Scientist: One target tyrosine touches five residues of the starting minibinder. The target is a helix-turn-helix domain-containing protein from Bacillaceae.

Target: MAIRKYADVKTGEIVEFRIQTEQEKRYLERRQQIDTYKQKGKYFIACYPQELRKINHELTLIEAGAAMRLLGYLRWNKGGKLIDKDEPLALKDLAKILGKGTTATKAILKRLESFGLISKSREGRANAFFINPQFFQFGGKLGSGYFTKLYSVKSRNVVNELTLQEAGMLWKVIPYFHYENYYLCENPDESNPSVIRHMTREELAEHVGHNRDTVTKLMNTLKRKGTIMTTDTRGCKRYIINPDLMYRKDYEDDYTRSVRELFKQHEAIEAIH

Starting binder: MDKAVREFFEMFVEDHKEEQPDISDSELAEDMLGFLLELMENGVSLEVTIEMFEEFLEFLKERQ

Colleague: That is the target's Tyr37. All structures here are computed, so every effect on binding is a prediction, not a measurement.

Scientist: In a binder loop, serine 45 hydrogen-bonds to target Glu29, which glycine 43 grazes. What if both become histidine?

Colleague: Predicted affinity falls sharply, so the start remains the incumbent, the best design so far and the base for the next. No reliable pose emerges; perhaps the loop cannot fit two rings.

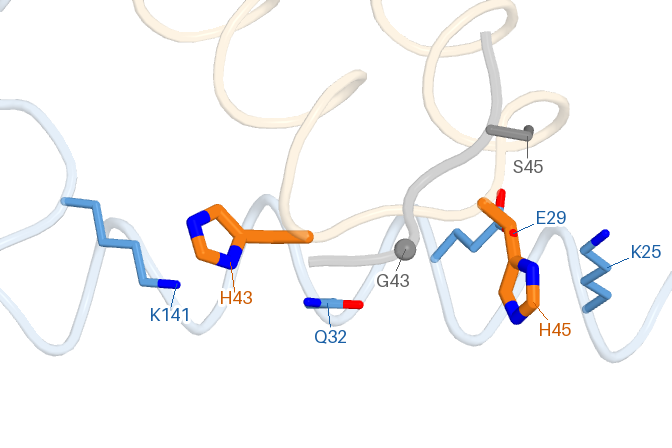
Glycine 43 and serine 45 to histidine, overlaid on the earlier pose near target Glu29, with old side chains gray, new ones orange and target residues blue. In every panel, a dashed line is a polar contact in that particular model; the discussion ignores those that don't recur across predictions.

Scientist: What about methionine 11 to glutamine and methionine 52 to tryptophan? The first lies against target Tyr37 and Lys38, the second against Arg30 and Gln33.

Colleague: The calculation strongly disfavors the pair and cannot place the binder confidently. Either polarity at 11 or bulk at 52 could spoil the packing.

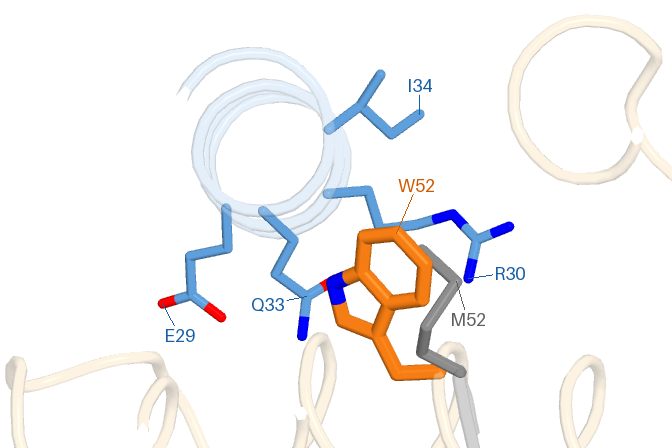
Methionine 52 to tryptophan, on the earlier pose beside target Arg30 and Gln33.

Scientist: Take alanine 4 to glutamate, serine 26 to lysine and aspartate 31 to asparagine. The alanine brushes target Ile34, the serine has no steady partner, and the aspartate touches Trp76 and salt-bridges Lys78.

Colleague: Predicted affinity rises, and all three carry forward. Binder Glu4 pairs with target Arg31 and packs against Ile34, the lysine stays unengaged, and the asparagine keeps Trp76 while hydrogen-bonding to Lys78. The new salt bridge may help, but no substitution is isolated.

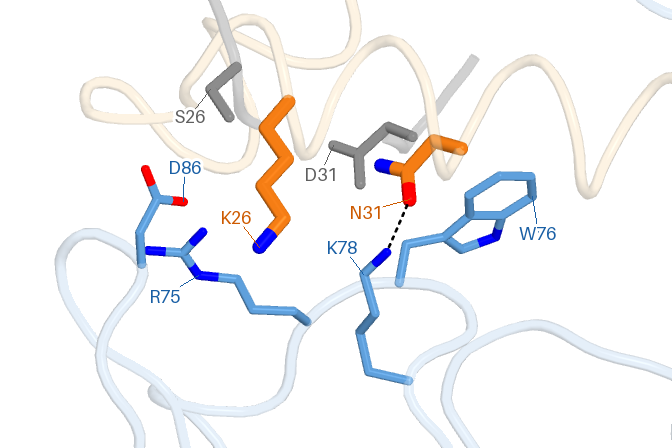
Aspartate 31 to asparagine and serine 26 to lysine, with target Trp76 and Lys78.

Scientist: And asparagine 31 to histidine alone, at that contact with target Trp76 and Lys78?

Colleague: It is a poorer predicted binder. Histidine keeps Trp76 but loses the Lys78 bond, and binder Ser24 loses its bond to target Asp86. Those missing polar links probably account for it.

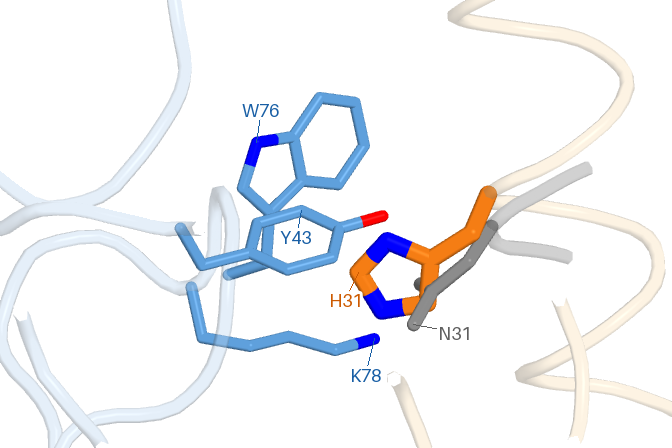
Asparagine 31 to histidine, beside target Trp76 and Lys78.

Scientist: How about aspartate 22 to lysine and glutamate 55 to tyrosine? The aspartate sits in a loop near like-charged target Asp84; the glutamate, on helix 3, pairs with Arg30.

Colleague: Predicted affinity decreases greatly, with no dependable pose. Losing the Arg30 salt bridge may outweigh any relief of repulsion.

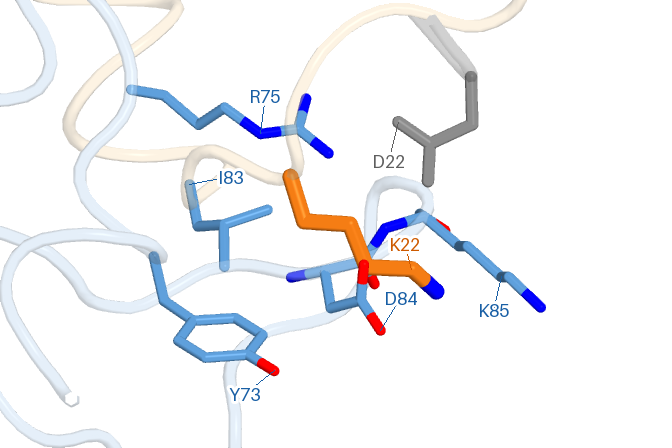
Aspartate 22 to lysine, on the earlier pose near target Arg75 and Asp84.

Scientist: Consider asparagine 31 to tyrosine, valine 44 to alanine and glutamate 55 to valine. On the target, the asparagine meets Trp76 and Lys78, the valine Gln33, and the glutamate Arg30.

Colleague: This design is heavily disfavored by the calculation. Its placement is uncertain, plausibly because it gives up two polar links and some packing together.

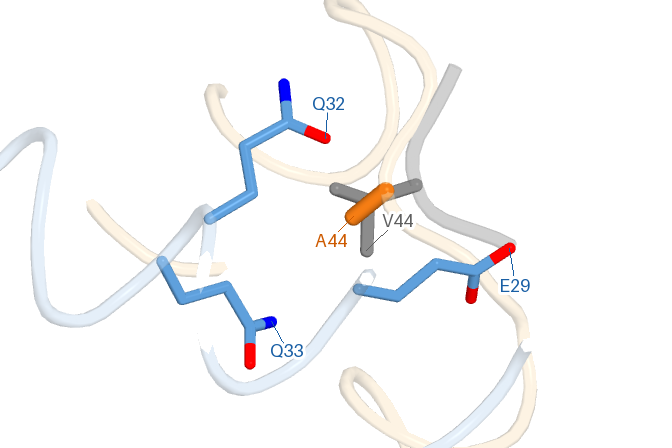
Valine 44 to alanine, on the earlier pose by target Gln33.

Scientist: What of glutamine 20 to histidine and leucine 39 to asparagine? The loop glutamine touches and hydrogen-bonds to target Arg75; the leucine, on helix 2, rests against Gln33 and Thr36.

Colleague: Predicted affinity increases, making this the incumbent. Histidine keeps both Arg75 contacts, asparagine retains only Gln33, and binder Glu51 loses its salt bridge to target Arg26. The contacts don't explain the gain.

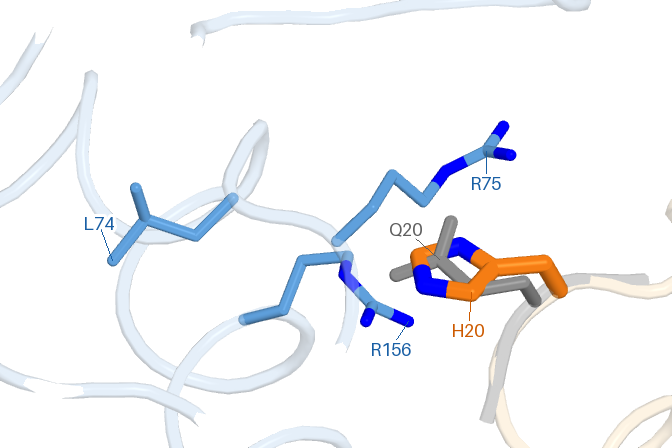
Glutamine 20 to histidine, beside target Arg75.

Scientist: And valine 44 to histidine with serine 45 to asparagine, where the loop meets target Gln33 and Glu29?

Colleague: That is a much poorer predicted binder, lacking a trustworthy pose. Again, larger side chains may crowd this loop.

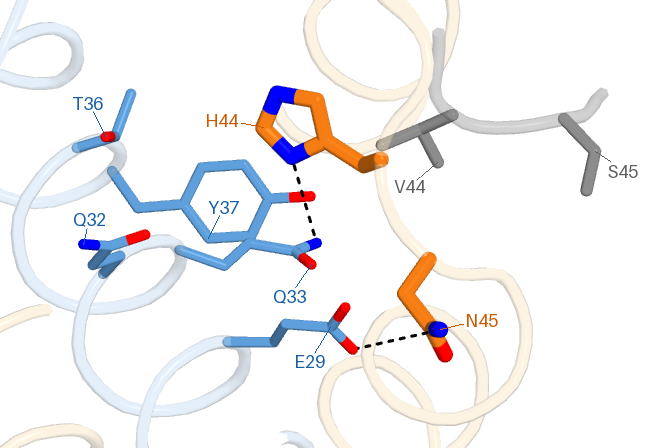
Valine 44 to histidine and serine 45 to asparagine, near target Glu29 and Gln33.

Scientist: What does phenylalanine 12 to methionine do? Its ring, on helix 1, lies against target Tyr37.

Colleague: Predicted affinity falls steeply. Methionine still reaches Tyr37, but binder Phe35 shifts from target Gln33 and Thr36 toward Tyr43 and Trp76, and binder Asn31 loses its hydrogen bond. The ring may brace the surrounding interface.

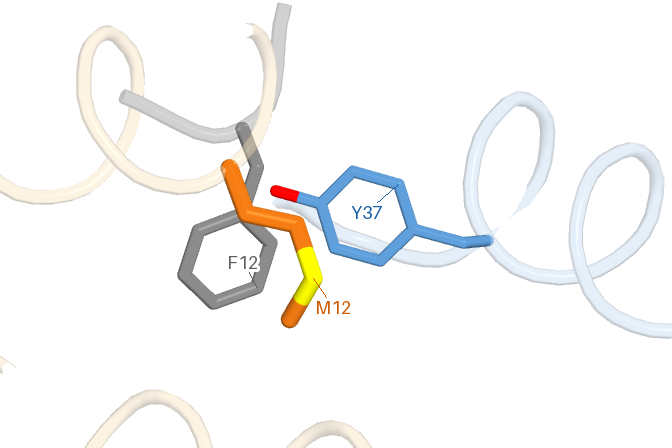
Phenylalanine 12 to methionine, against target Tyr37.

Scientist: Now take phenylalanine 8 to isoleucine, phenylalanine 35 to glutamine and methionine 52 to glutamate. Together they cover target Arg30, Gln33, Ile34, Thr36 and Tyr37.

Colleague: The calculation strongly disfavors it and finds no convincing complex. Probably too much nonpolar surface is removed from along that target helix.

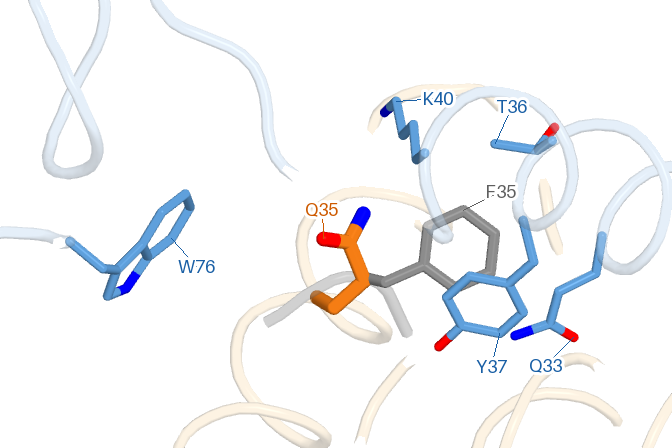
Phenylalanine 35 to glutamine, among target Gln33, Thr36, Tyr37 and Trp76.

Scientist: What about phenylalanine 12 to glutamine and valine 44 to serine, which touch target Tyr37 and Gln33 respectively?

Colleague: Predicted affinity decreases. Each keeps its partner and adds a hydrogen bond, yet binder Met11 and Asp15 lose contact with Tyr37. The new bonds seem a poor exchange for nonpolar side chains.

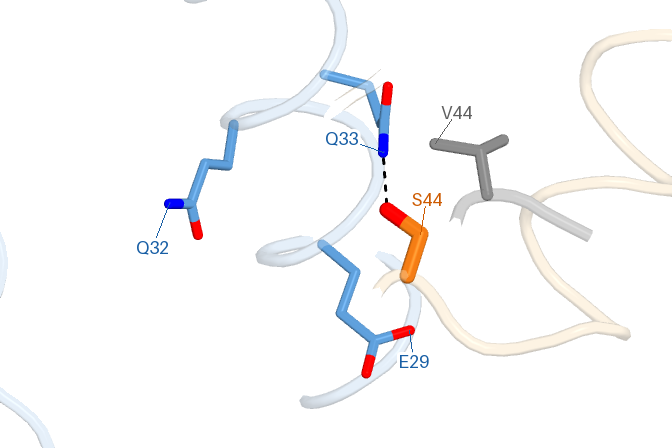
Valine 44 to serine, beside target Gln33.

Scientist: And glutamate 19 to methionine? At the end of helix 1, the glutamate touches target Tyr43 and Val153, hydrogen-bonds to Ser152 and has a backbone bond with Arg156.

Colleague: It is a better predicted binder and becomes the incumbent. Methionine keeps the backbone bond and nestles against target Tyr43 and Phe138. That aromatic patch likely suits a nonpolar chain better than a charge.

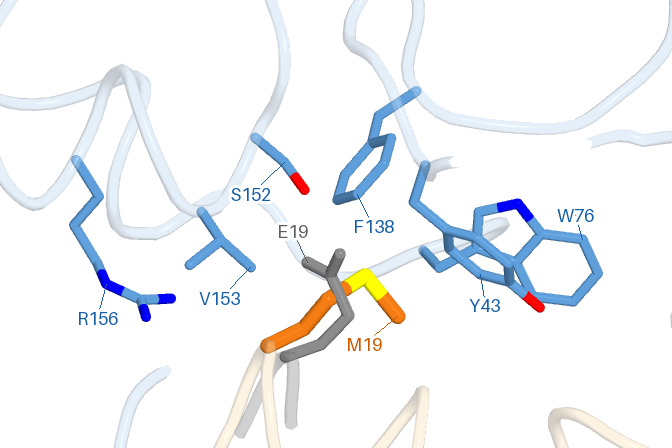
Glutamate 19 to methionine, with target Tyr43, Phe138 and Arg156.

Scientist: Consider glutamate 4 to leucine, phenylalanine 8 to methionine and glutamate 55 to tryptophan. The glutamates pair with target Arg31 and Arg30, and the ring contacts Ile34 and Tyr37.

Colleague: Predicted affinity falls a long way. The pose shifts: leucine and methionine both reach Tyr37, binder Met11 and Phe12 leave it, and tryptophan finds no steady partner. The original residues may keep the helices aligned.

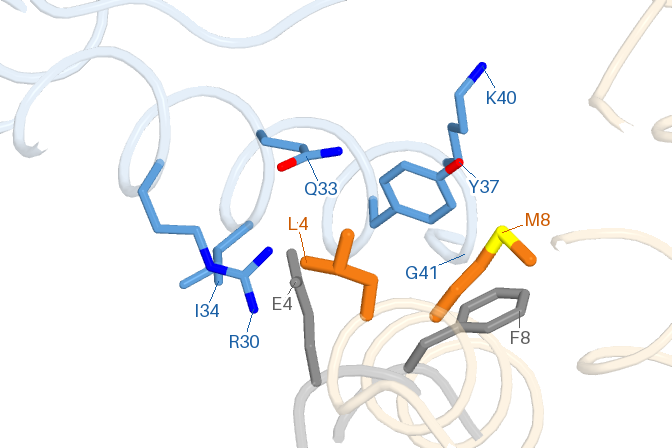
Glutamate 4 to leucine and phenylalanine 8 to methionine near target Ile34 and Tyr37, with the old binder overlaid on the new pose.

Scientist: How about glutamate 18 to aspartate and glutamate 27 to lysine? The first contacts target Val153 and Arg156; the second salt-bridges Arg75 and touches Lys78, near Asp86.

Colleague: The result is a far poorer predicted binder. Aspartate keeps Val153 but loses the backbone bond with Arg156, and lysine disengages. Shorter reach and repulsion from Arg75 are both plausible causes.

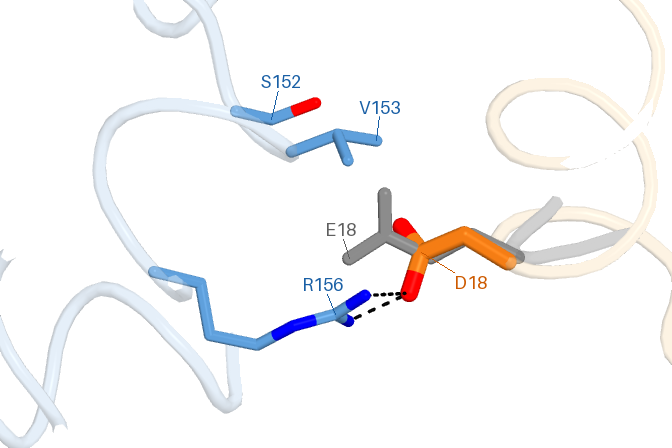
Glutamate 18 to aspartate near target Val153 and Arg156, with the old binder on the new pose.

Scientist: What of asparagine 31 back to aspartate, beside target Trp76 and Lys78, plus glycine 34 to serine, where the glycine skims Asn77?

Colleague: Predicted affinity is essentially unchanged, so the incumbent stays. Aspartate restores the Lys78 salt bridge and serine hydrogen-bonds to Asn77. These links may only repay the cost of displacing water.

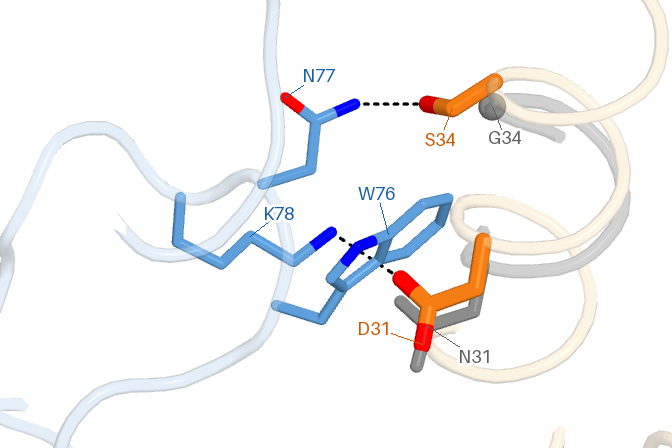
Asparagine 31 to aspartate and glycine 34 to serine, with target Trp76, Asn77 and Lys78.

Scientist: Take histidine 20 to alanine, asparagine 31 to lysine and glutamate 47 to tryptophan. On the target, the histidine leans on Arg75, the asparagine bonds to Lys78, and the glutamate hardly reaches Arg26.

Colleague: Predicted affinity decreases sharply, and no pose is credible. Lost Arg75 packing or a positive charge facing Lys78 could contribute.

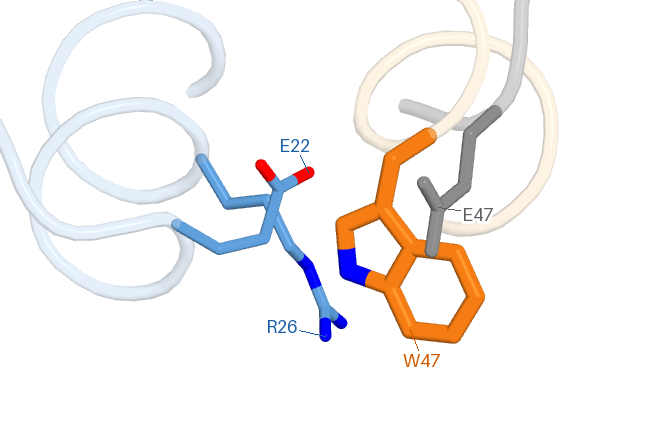
Glutamate 47 to tryptophan, on the earlier pose near target Glu22 and Arg26.

Scientist: And phenylalanine 8 to glutamate alone, where the ring covers target Ile34 and Tyr37?

Colleague: It is strongly disfavored by the calculation, with no settled pose. A carboxylate probably cannot replace a ring against that nonpolar surface.

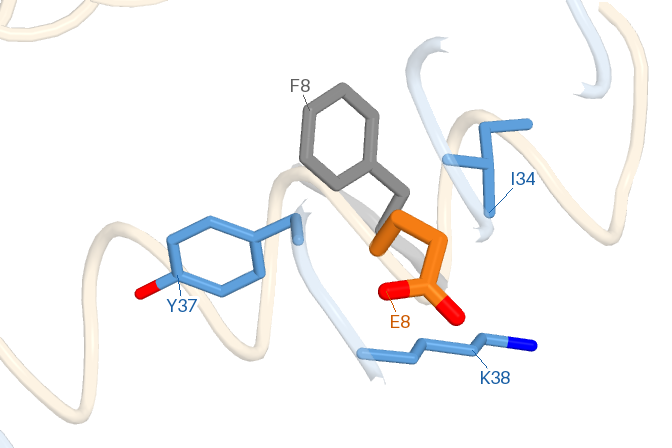
Phenylalanine 8 to glutamate, on the earlier pose beside target Ile34 and Tyr37.

Scientist: Which design is best overall?

Colleague: The one carrying Glu4, Met19, His20, Lys26, Asn31 and Asn39, a far better predicted binder than the start: MDKEVREFFEMFVEDHKEMHPDISDKELAENMLGFLLENMENGVSLEVTIEMFEEFLEFLKERQ

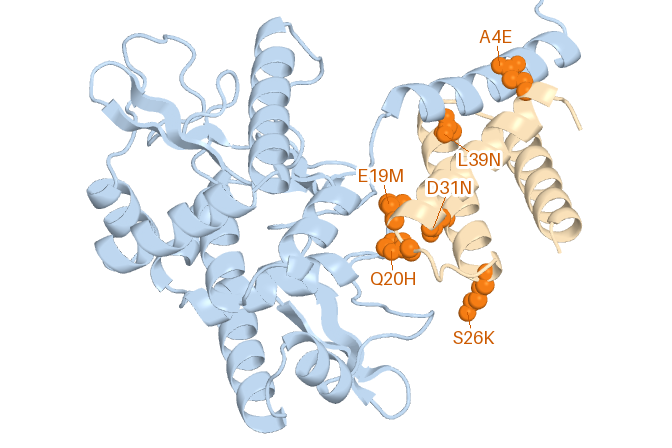
The final complex, with the target pale blue, the binder pale orange and side chains that differ from the start as orange spheres.

Scientist: So what does this target want?

Colleague: The predictions favor aromatic rings at binder positions 8 and 12 against target Tyr37, and methionine at 19 against target Tyr43 and Phe138. Binder Met11, Phe35 and Met52 extend the nonpolar face, though none is substituted alone.

Around that face, they favor asparagine or aspartate at 31 for target Lys78. Combined substitutions also suggest keeping acids at 4, 27 and 55 for target Arg31, Arg75 and Arg30, and compact valine and serine at 44 and 45. They disfavor a negative charge at 8, bulk in the loop from 43 to 45, and trading nonpolar packing for extra hydrogen bonds.